The target is an AAA family ATPase from Actinomycetes, possibly one domain of it; such proteins use the energy of ATP hydrolysis to do work on other molecules. Every structure and outcome here comes from a model's calculations, not from a laboratory measurement, so whether any of these designs really binds is unknown.

Target sequence: MAIETGAVVVITGVMASGKSTVAEALCARLPRSAHVRGDVFRRMIASGRVDLPPDADTEAAAQLRLRYRISAMVAEEYARAGFTAVVQDVILGDHLDGYVRSIGRPVYVVVLDPDDDAVAAREAGRG

The site combines three surfaces of the target. One is an edge strand, Tyr108 to Pro114, with Val9 on a strand nearby. The second is a helix face made by Val22, Ala25, Leu26 and Arg29. The third is the chain's beginning, Met1 to Glu4. Much of this is greasy, but Glu4, Asp113 and Asp115 are acidic and Arg29 is basic. The binder is a 63-residue miniprotein that lays its first strand and its first helix against the site.

Starting binder sequence: MKVFLVLYDEDNNYLFRVWEEGDTVYLLSNPRDDSEEARRHQELMEFVAEIEFPGAPIKVVSE

Computed backbone of the complex, before any changes:
């Protein structure tokens, strides 16, 4: 596996798309890896956690953005320490673009079961 | 069918699509250059394809 140490690999996709299987296998193959599960940061909210859909609730949307920000910070710290950080979460659409841009390390993105519109949009954006 | 997308950056995005048809896994490769970075992205996608479709032959195709 030629993925360099100090990089971040984002394994994303819809629920039940196989993200954990891929992330676990990748971590096992890499010499120095950290498995960063985004759901851990949601569960760290002991009181006041909002489990409503983000498009139906302003606080749920804020907590989702918080989860992504914390996940990116943790991934970057492991990458700085010489690990490959393997991030597993549901990060789609504009959130994915923002997530990637917030990381100051080389980033690889794997999207499992993407819809065709998302694939076409990324191709067009490249021009 | 599963489709994998490699990360877009502003200058060097690489798009790969992976799907299964019959007993074969197809990988559509669209690297913008013949760099080590492009080869690393393809290697990652081949690894993910092996995890998702263990033991299936992988056929790399291009646009």
């Amino acid at each position: 596996m030629a993925i360099e140490t100090g990089a971040v690999v984002v394994i994303t996709g819809v629920m039940a798309s196989g993200k954990s299987t891929v992330a676990e296998a990748l971590c096992a193959r890499l010499p120095r890896s950290a498995h960063v599960r985004g759901d851990v940061f949601r569960r760290m909210i002991a009181s006041g956690r909002v489990d409503l859909p983000p498009d139906a609730d302003t606080e749920a949307a804020a907590q989702l953005r918080l989860r992504y920000r914390i996940s990116a910070m943790v991934a970057e710290e492991y990458a700085r320490a010489g690990f490959t950080a393997v991030v597993q979460d549901v990060i789609l659409g504009d959130h994915l673009d923002g997530y990637v841009r917030s990381i100051g390390r080389p980033v690889y993105v794997v999207v499992l079961d993407p819809d065709d519109d998302a694939v076409a949009a990324r191709e067009a954006g490249r021009g | 069918m599963k489709v994998f997308l490699v990360l877009y950056d502003e200058d060097n995005n690489y798009l790969f699509r992976v799907w299964e048809e019959g007993d074969t896994v197809y990988l559509l490769s669209n690297p913008r250059d013949d760099s080590e970075e492009a080869r690393r992205h393809q290697e990652l996608m081949e690894f993910v394809a092996e995890i998702e479709f263990p033991g299936a032959p992988i056929k790399v195709v291009s646009e």

What happens when glutamate in place of Leu5 and lysine in place of Asp9, both on the binder's first strand, are combined with leucine in place of Ile51 on its helix?

Result: The predicted effect is positive, and this variant becomes the running best. Leu5 makes only light contact with the target's Val109, Val110 and Val111. Glu5 pairs through its backbone with the target's Asp113, although the two acids sit close together. Leu51 keeps Val22 and Ala25, and residue 9 has no steady contact in either design. The whole pose shifts, so the gain cannot be assigned to one mutation; better strand pairing may contribute.

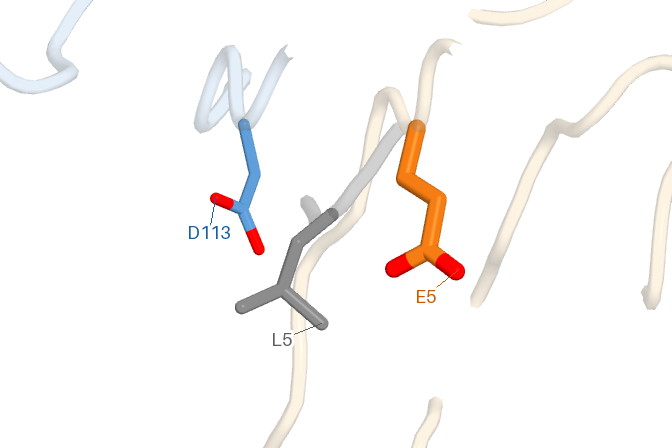
Glutamate in place of Leu5, with the old side chain in gray, the new one in orange and the target's Asp113 in blue. The close-ups each come from a single predicted structure, whose polar contacts are dashed; the discussion ignores those that don't recur across predictions.

On the binder's helix, how does alanine in place of Leu44 fare together with glutamine in place of Glu52?

Result: This variant scores far below the running best, which stays. Leu44 fills a greasy pocket between the target's Ile3, Leu26 and Val110, while Glu52 forms a salt bridge with the target's Arg122. The model finds no pose it trusts for the variant, so new contacts cannot be read. Alanine's small side chain probably leaves that pocket underfilled, but this pair alone cannot separate the two changes.

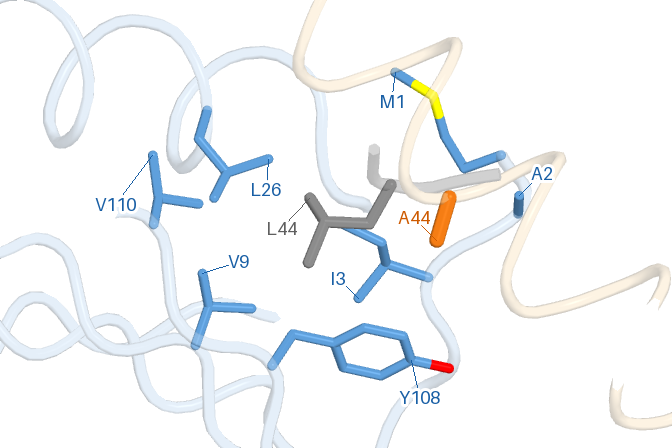
Alanine in place of Leu44, beside the target's Met1, Ala2, Ile3, Val9, Leu26, Tyr108 and Val110.

Can the first strand take isoleucine in place of Val6 and phenylalanine in place of Leu7 while the helix takes glycine in place of Leu44?

Result: It is a much poorer predicted binder, and the running best is kept. Before the change, the binder's Val6 rests on the target's Leu112, Leu7 pairs through its backbone with Val111, and Leu44 sits in its greasy pocket. Again no reliable pose emerges. Glycine has no side chain to fill the pocket, which is a likely part of the problem, though the strand mutations may share in it.

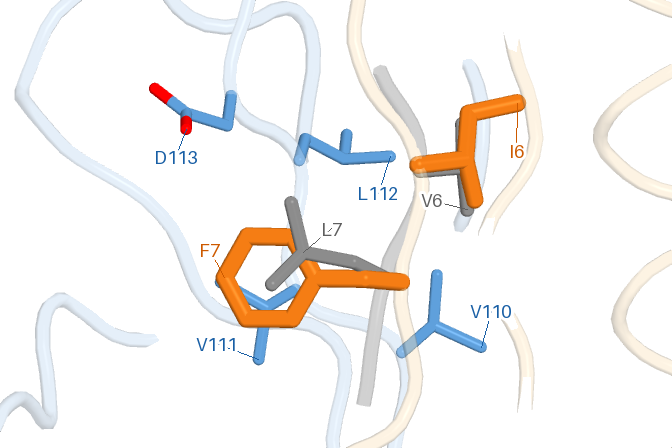
Phenylalanine in place of Leu7 and isoleucine in place of Val6, near the target's Val110, Val111, Leu112 and Asp113.

What does glutamine in place of Glu52 do by itself?

Result: The predicted effect is positive, and the variant is the new running best. The binder loses its salt bridge to the target's Arg122, and Gln52 only grazes Val22, Leu112 and Arg122. Phe4 gains contact with Asp113. The contacts do not fully explain the gain; perhaps a neutral side chain is less costly than a charged one beside Val22 and Leu112. The result also suggests that alanine at position 44 was what hurt the earlier pair.

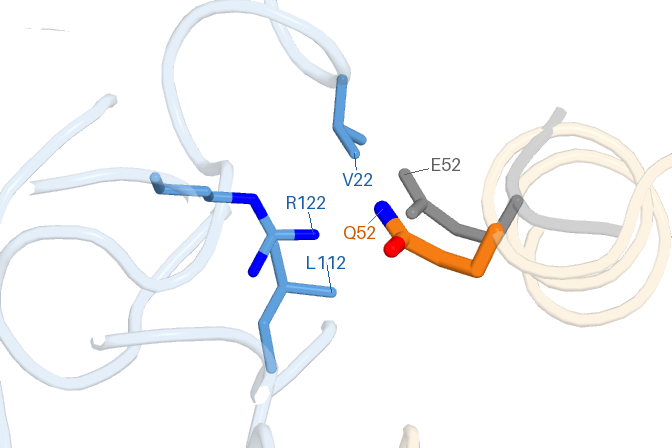
Glutamine in place of Glu52, with the target's Val22, Leu112 and Arg122.

Suppose the strand receives leucine in place of Phe4, and the helix methionine in place of Arg40 and serine in place of Leu51. Does the interface hold?

Result: The variant scores far below the running best, which is unchanged. Phe4 rests on the target's Asp113 and Pro114, but Leu4 touches only Val111, and lightly. Met40 keeps Tyr108 but loses Ala2 and the salt bridge to the target's Glu4. Ser51 contacts Val22 and Ala25 only weakly. Each change gives up packing or charge pairing, so the loss probably has several sources.

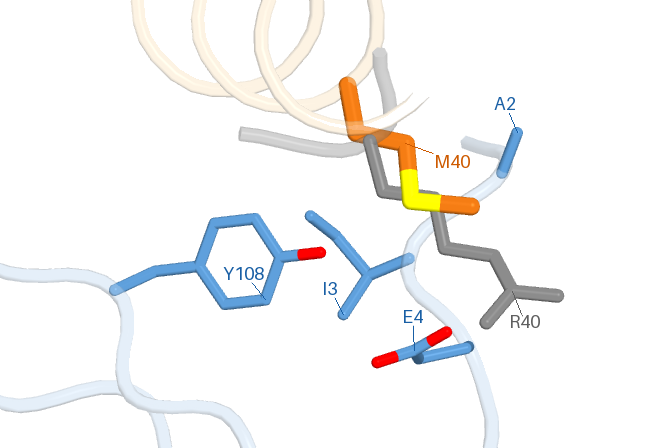
Methionine in place of Arg40, near the target's Ala2, Ile3, Glu4 and Tyr108.

Aspartate in place of Glu5 keeps the charge, and isoleucine in place of Val48 keeps the greasy character. Are such gentle swaps tolerated?

Result: No; the predicted effect is strongly negative, and the running best stands. Asp5 loses the backbone pairing with the target's Asp113, and the binder's Leu7 loses its own with Val111. Ile48 still covers Val22 and Val110, as Val48 does. That makes position 5 the likelier culprit, but the pose shifts and the mutations are not tested apart.

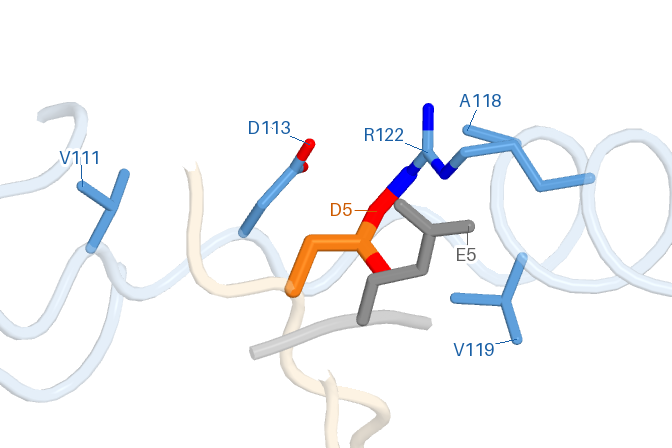
Aspartate in place of Glu5, with the target's Val111, Asp113, Ala118, Val119 and Arg122.

How much does the shape of a greasy side chain matter when valine in place of Leu51 is the only mutation?

Result: This is a poorer predicted binder, and it is not carried forward. Val51 still packs against the target's Val22 and Ala25, and adds Thr21. Elsewhere the pose moves: the backbone pairing of the binder's Glu5 and Leu7 with the target's strand disappears. The smaller valine may seat the helix differently, at the strand's expense.

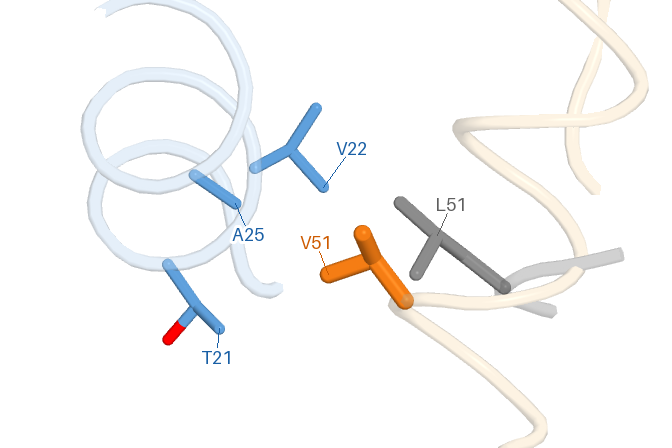
Valine in place of Leu51, beside the target's Thr21, Val22 and Ala25.

Glu5 sits close to an acid on the target. Would a neutral, greasy isoleucine in place of Glu5 do better?

Result: It scores far below the running best, which remains. Glu5 pairs through its backbone with the target's Asp113, but the variant gives no dependable pose to compare. Removing the like charge does not help, so that closeness is evidently not a simple fault. The contacts do not show why glutamate is preferred.

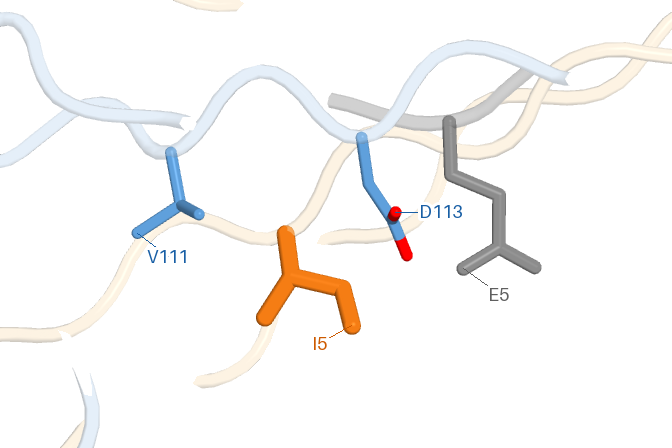
Isoleucine in place of Glu5, with the target's Val111 and Asp113.

What if valine in place of Leu7 is joined by glutamate in place of Arg40, reversing the charge on the helix?

Result: The predicted effect is strongly negative, and the running best is retained. Glu40 finds new partners, with its side chain hydrogen-bonding to the backbone of the target's Ala2 and Ile3, but the salt bridge to Glu4 is gone. Val7 loses the backbone pairing with Val111. An acid near the target's own acid is a plausible cause, though the strand change may matter as well.

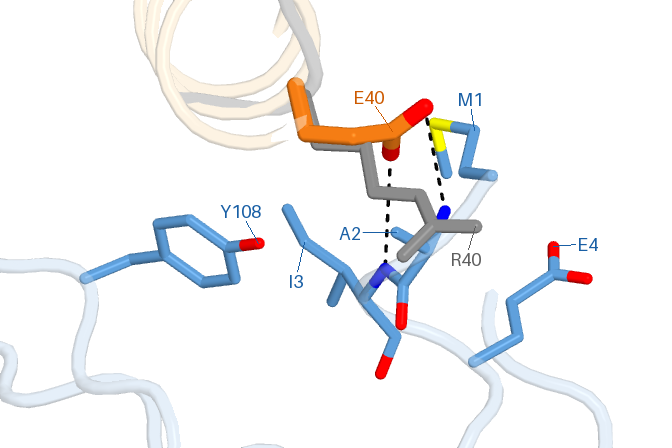
Glutamate in place of Arg40, near the target's Met1, Ala2, Ile3, Glu4 and Tyr108.

Glutamine in place of Glu5 removes a charge but keeps the length; proline in place of Leu51 goes into the helix. What does the pair do?

Result: It is a much poorer predicted binder, so nothing changes in the running best. Gln5 now pairs through its backbone with the target's Val111 instead of Asp113, and Leu7 loses its pairing. Pro51 keeps Ala25 but gives up Val22. Proline usually disturbs helices, which may account for much of the loss, so glutamine's own effect stays open.

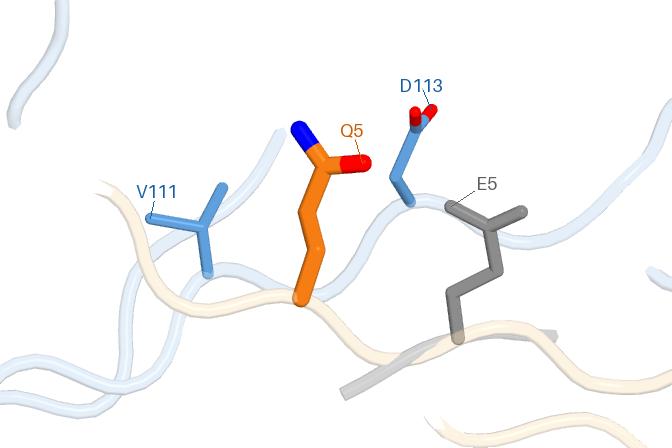
Glutamine in place of Glu5, with the target's Val111 and Asp113.

Phe47 is a large aromatic residue on the binder's helix. Can valine in place of Phe47 do its job?

Result: The variant scores far below the running best, which stays in place. Phe47 covers the target's Met1, Ala25, Leu26 and Arg29, whereas Val47 reaches only Met1 and Arg29. The binder's Glu50 gains a salt bridge with Arg29, yet Phe4 loses its contacts and Glu5 its backbone pairing. As this is a single mutation, lost bulk at position 47 is a reasonable explanation.

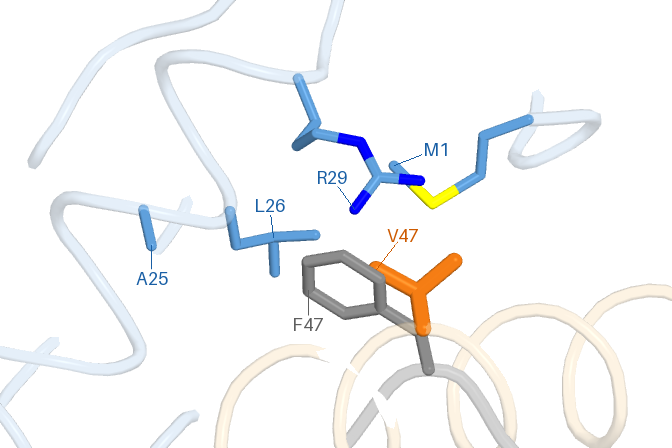
Valine in place of Phe47, with the target's Met1, Ala25, Leu26 and Arg29.

Then does a bigger ring help? Tryptophan in place of Phe47 is tried with lysine in place of Glu37 and isoleucine in place of Leu44.

Result: The combination is a poorer predicted binder, and the running best holds. Trp47 touches the same four target residues as Phe47. Lys37 escapes the like charge near Glu4 and hydrogen-bonds to the backbone of the target's Val107. Ile44, however, no longer packs on Leu26 or Val110. That lost greasy contact may weigh most, but the mutations are not separated.

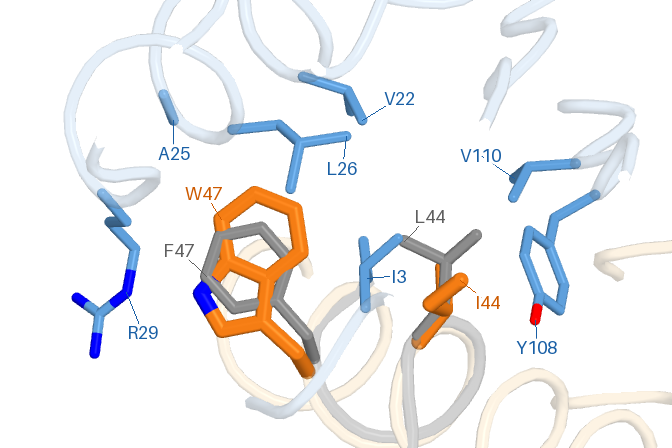
Tryptophan in place of Phe47 and isoleucine in place of Leu44, near the target's Ile3, Val22, Ala25, Leu26, Arg29, Tyr108 and Val110.

Next come serine in place of Met1, leucine in place of Tyr8 and isoleucine in place of His41. Is the target's Tyr108 and Val109 region satisfied?

Result: The predicted effect is strongly negative, and the running best is kept. His41 packs on Tyr108 and Val109, and its side chain hydrogen-bonds to the backbone of Val109; Ile41 retains only Tyr108. The strand also slides, with Glu5 pairing with Val111 and Leu7 with Val109. Isoleucine cannot replace the histidine's hydrogen bond, which may be one cause among three changes.

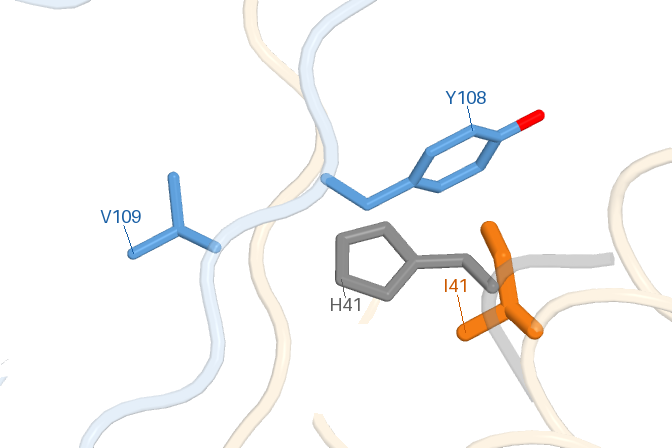
Isoleucine in place of His41, beside the target's Tyr108 and Val109.

With acidic Asp113 nearby, is lysine in place of Phe4 a good idea, alongside serine in place of Met1 and methionine in place of His41?

Result: The variant scores far below the running best, which is not replaced. Phe4 packs on the target's Asp113 and Pro114, and His41 keeps its hydrogen bond to Val109. No trustworthy pose appears for the variant. Lysine could suit the acid by charge, but it lacks the aromatic face that lies on Pro114; how the loss divides among the mutations is unknown.

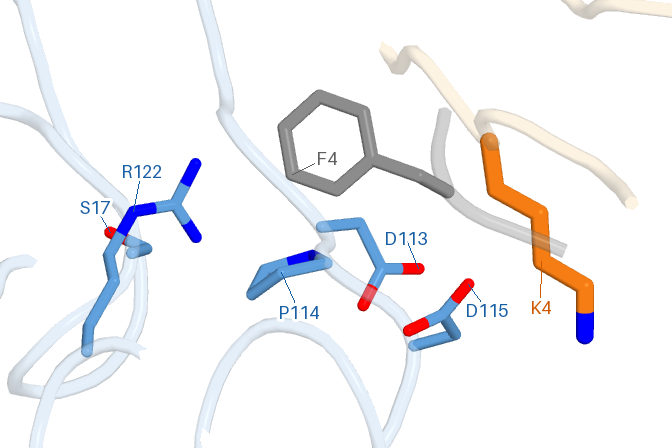
Lysine in place of Phe4, with the target's Ser17, Asp113, Pro114, Asp115 and Arg122.

What follows from asparagine in place of Glu5, leucine in place of Arg40 and phenylalanine in place of Leu44?

Result: This is a much poorer predicted binder, and the running best survives. The model again offers no pose worth reading. Leucine cannot form Arg40's salt bridge with the target's Glu4, and phenylalanine may be too large for the pocket that Leu44 fills. Both are inferences, and the asparagine could be at fault too.

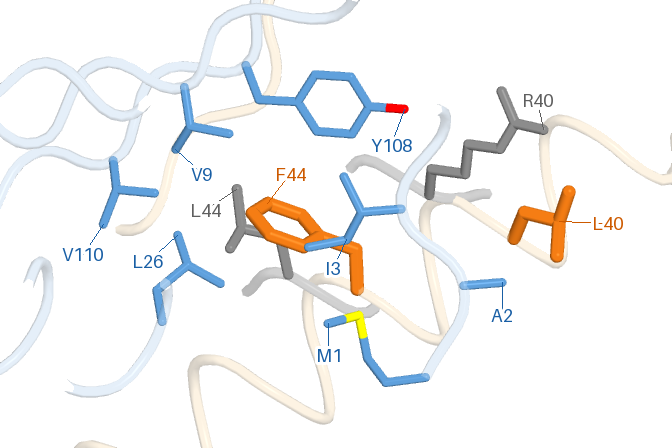
Phenylalanine in place of Leu44 and leucine in place of Arg40, near the target's Met1, Ala2, Ile3, Val9, Leu26, Tyr108 and Val110.

Isoleucine in place of Lys2, in the opening loop, gives up a positive charge; threonine in place of Leu7, on the strand, gives up a greasy side chain. Is the cost too high?

Result: The variant scores above the running best and takes its place. Lys2 loses a salt bridge with the target's Asp113, and Ile2 has no steady contact. Thr7 keeps the backbone pairing with Val111 without the side-chain packing. The binder's Val3 gains a backbone pairing with Asp115, which may help, but the contacts do not settle which mutation matters.

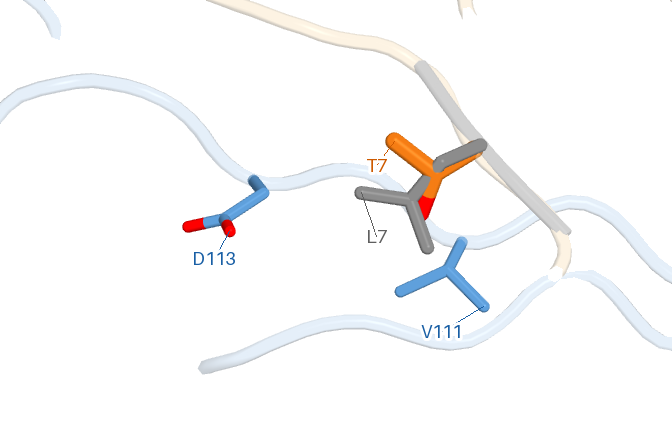
Threonine in place of Leu7, with the target's Val111 and Asp113.

Finally, how do three helix mutations, methionine in place of His41, aspartate in place of Glu43 and valine in place of Leu51, behave together?

Result: The predicted effect is negative, and the running best is unchanged. Asp43 gains packing on the target's Met1 and Ala2 and a side-chain hydrogen bond to the backbone of Ala2. Met41 loses the hydrogen bond to Val109, and the strand pairing moves, with Glu5 leaving Asp113 for Val111. Valine at position 51 also lowers the prediction when tested alone, so it probably contributes here.

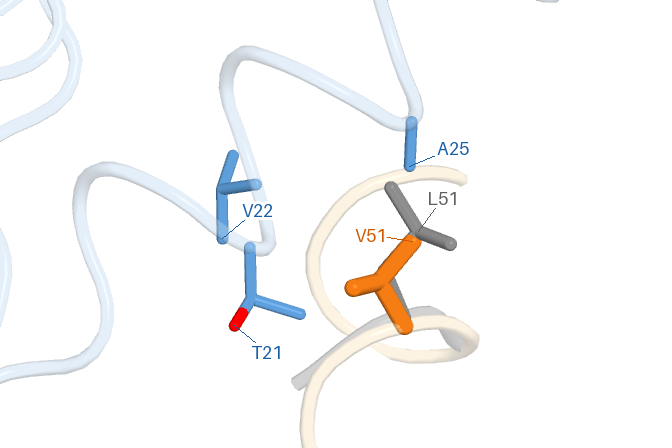
Valine in place of Leu51, with the target's Thr21, Val22 and Ala25.

The overall best is therefore the variant with Ile2 and Thr7, which also carries Glu5, Lys9, Leu51 and Gln52. It is a far better predicted binder than the starting design.

Final binder sequence: MIVFEVTYKEDNNYLFRVWEEGDTVYLLSNPRDDSEEARRHQELMEFVAELQFPGAPIKVVSE

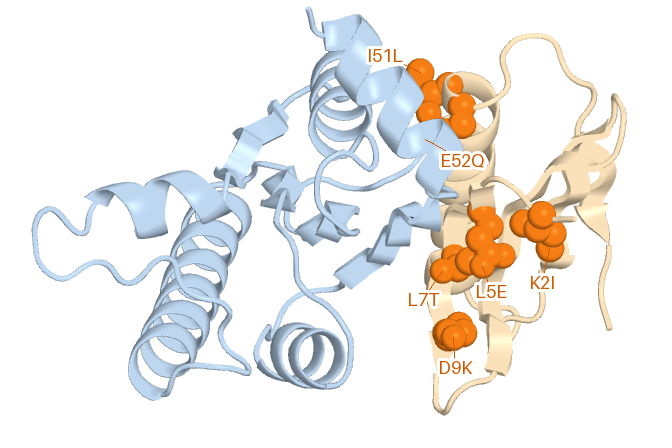
The whole final complex, with the target in pale blue, the binder in pale orange and the side chains that differ from the start as orange spheres.

What does this target want from a binder? The predictions favor a helix that presents greasy side chains of the right size. Leucine at position 44 suits the pocket of Ile3, Leu26 and Val110; alanine, glycine, isoleucine and phenylalanine all appear in losing variants. Phenylalanine at 47 covers Met1, Ala25, Leu26 and Arg29, and valine is clearly too little; tryptophan is untested alone. Leucine at 51 is favored over valine for Val22 and Ala25, with serine and proline also in losing combinations.

Around this core, the predictions favor arginine at 40, which pairs with the target's Glu4, and histidine at 41, which hydrogen-bonds to Val109, though their replacements were always tested in company. The first strand should keep its backbone pairing with Val111 and Asp113. Glutamate at 5 goes with that pairing and isoleucine fails there, while threonine is acceptable at 7. An aromatic residue at 4 seems to suit Pro114. At position 52, neutral glutamine is favored over glutamate, a reminder that losing a salt bridge is not always a loss. What to avoid is shrinking the greasy helix contacts, placing an acid opposite Glu4, or making changes that let the strand slip.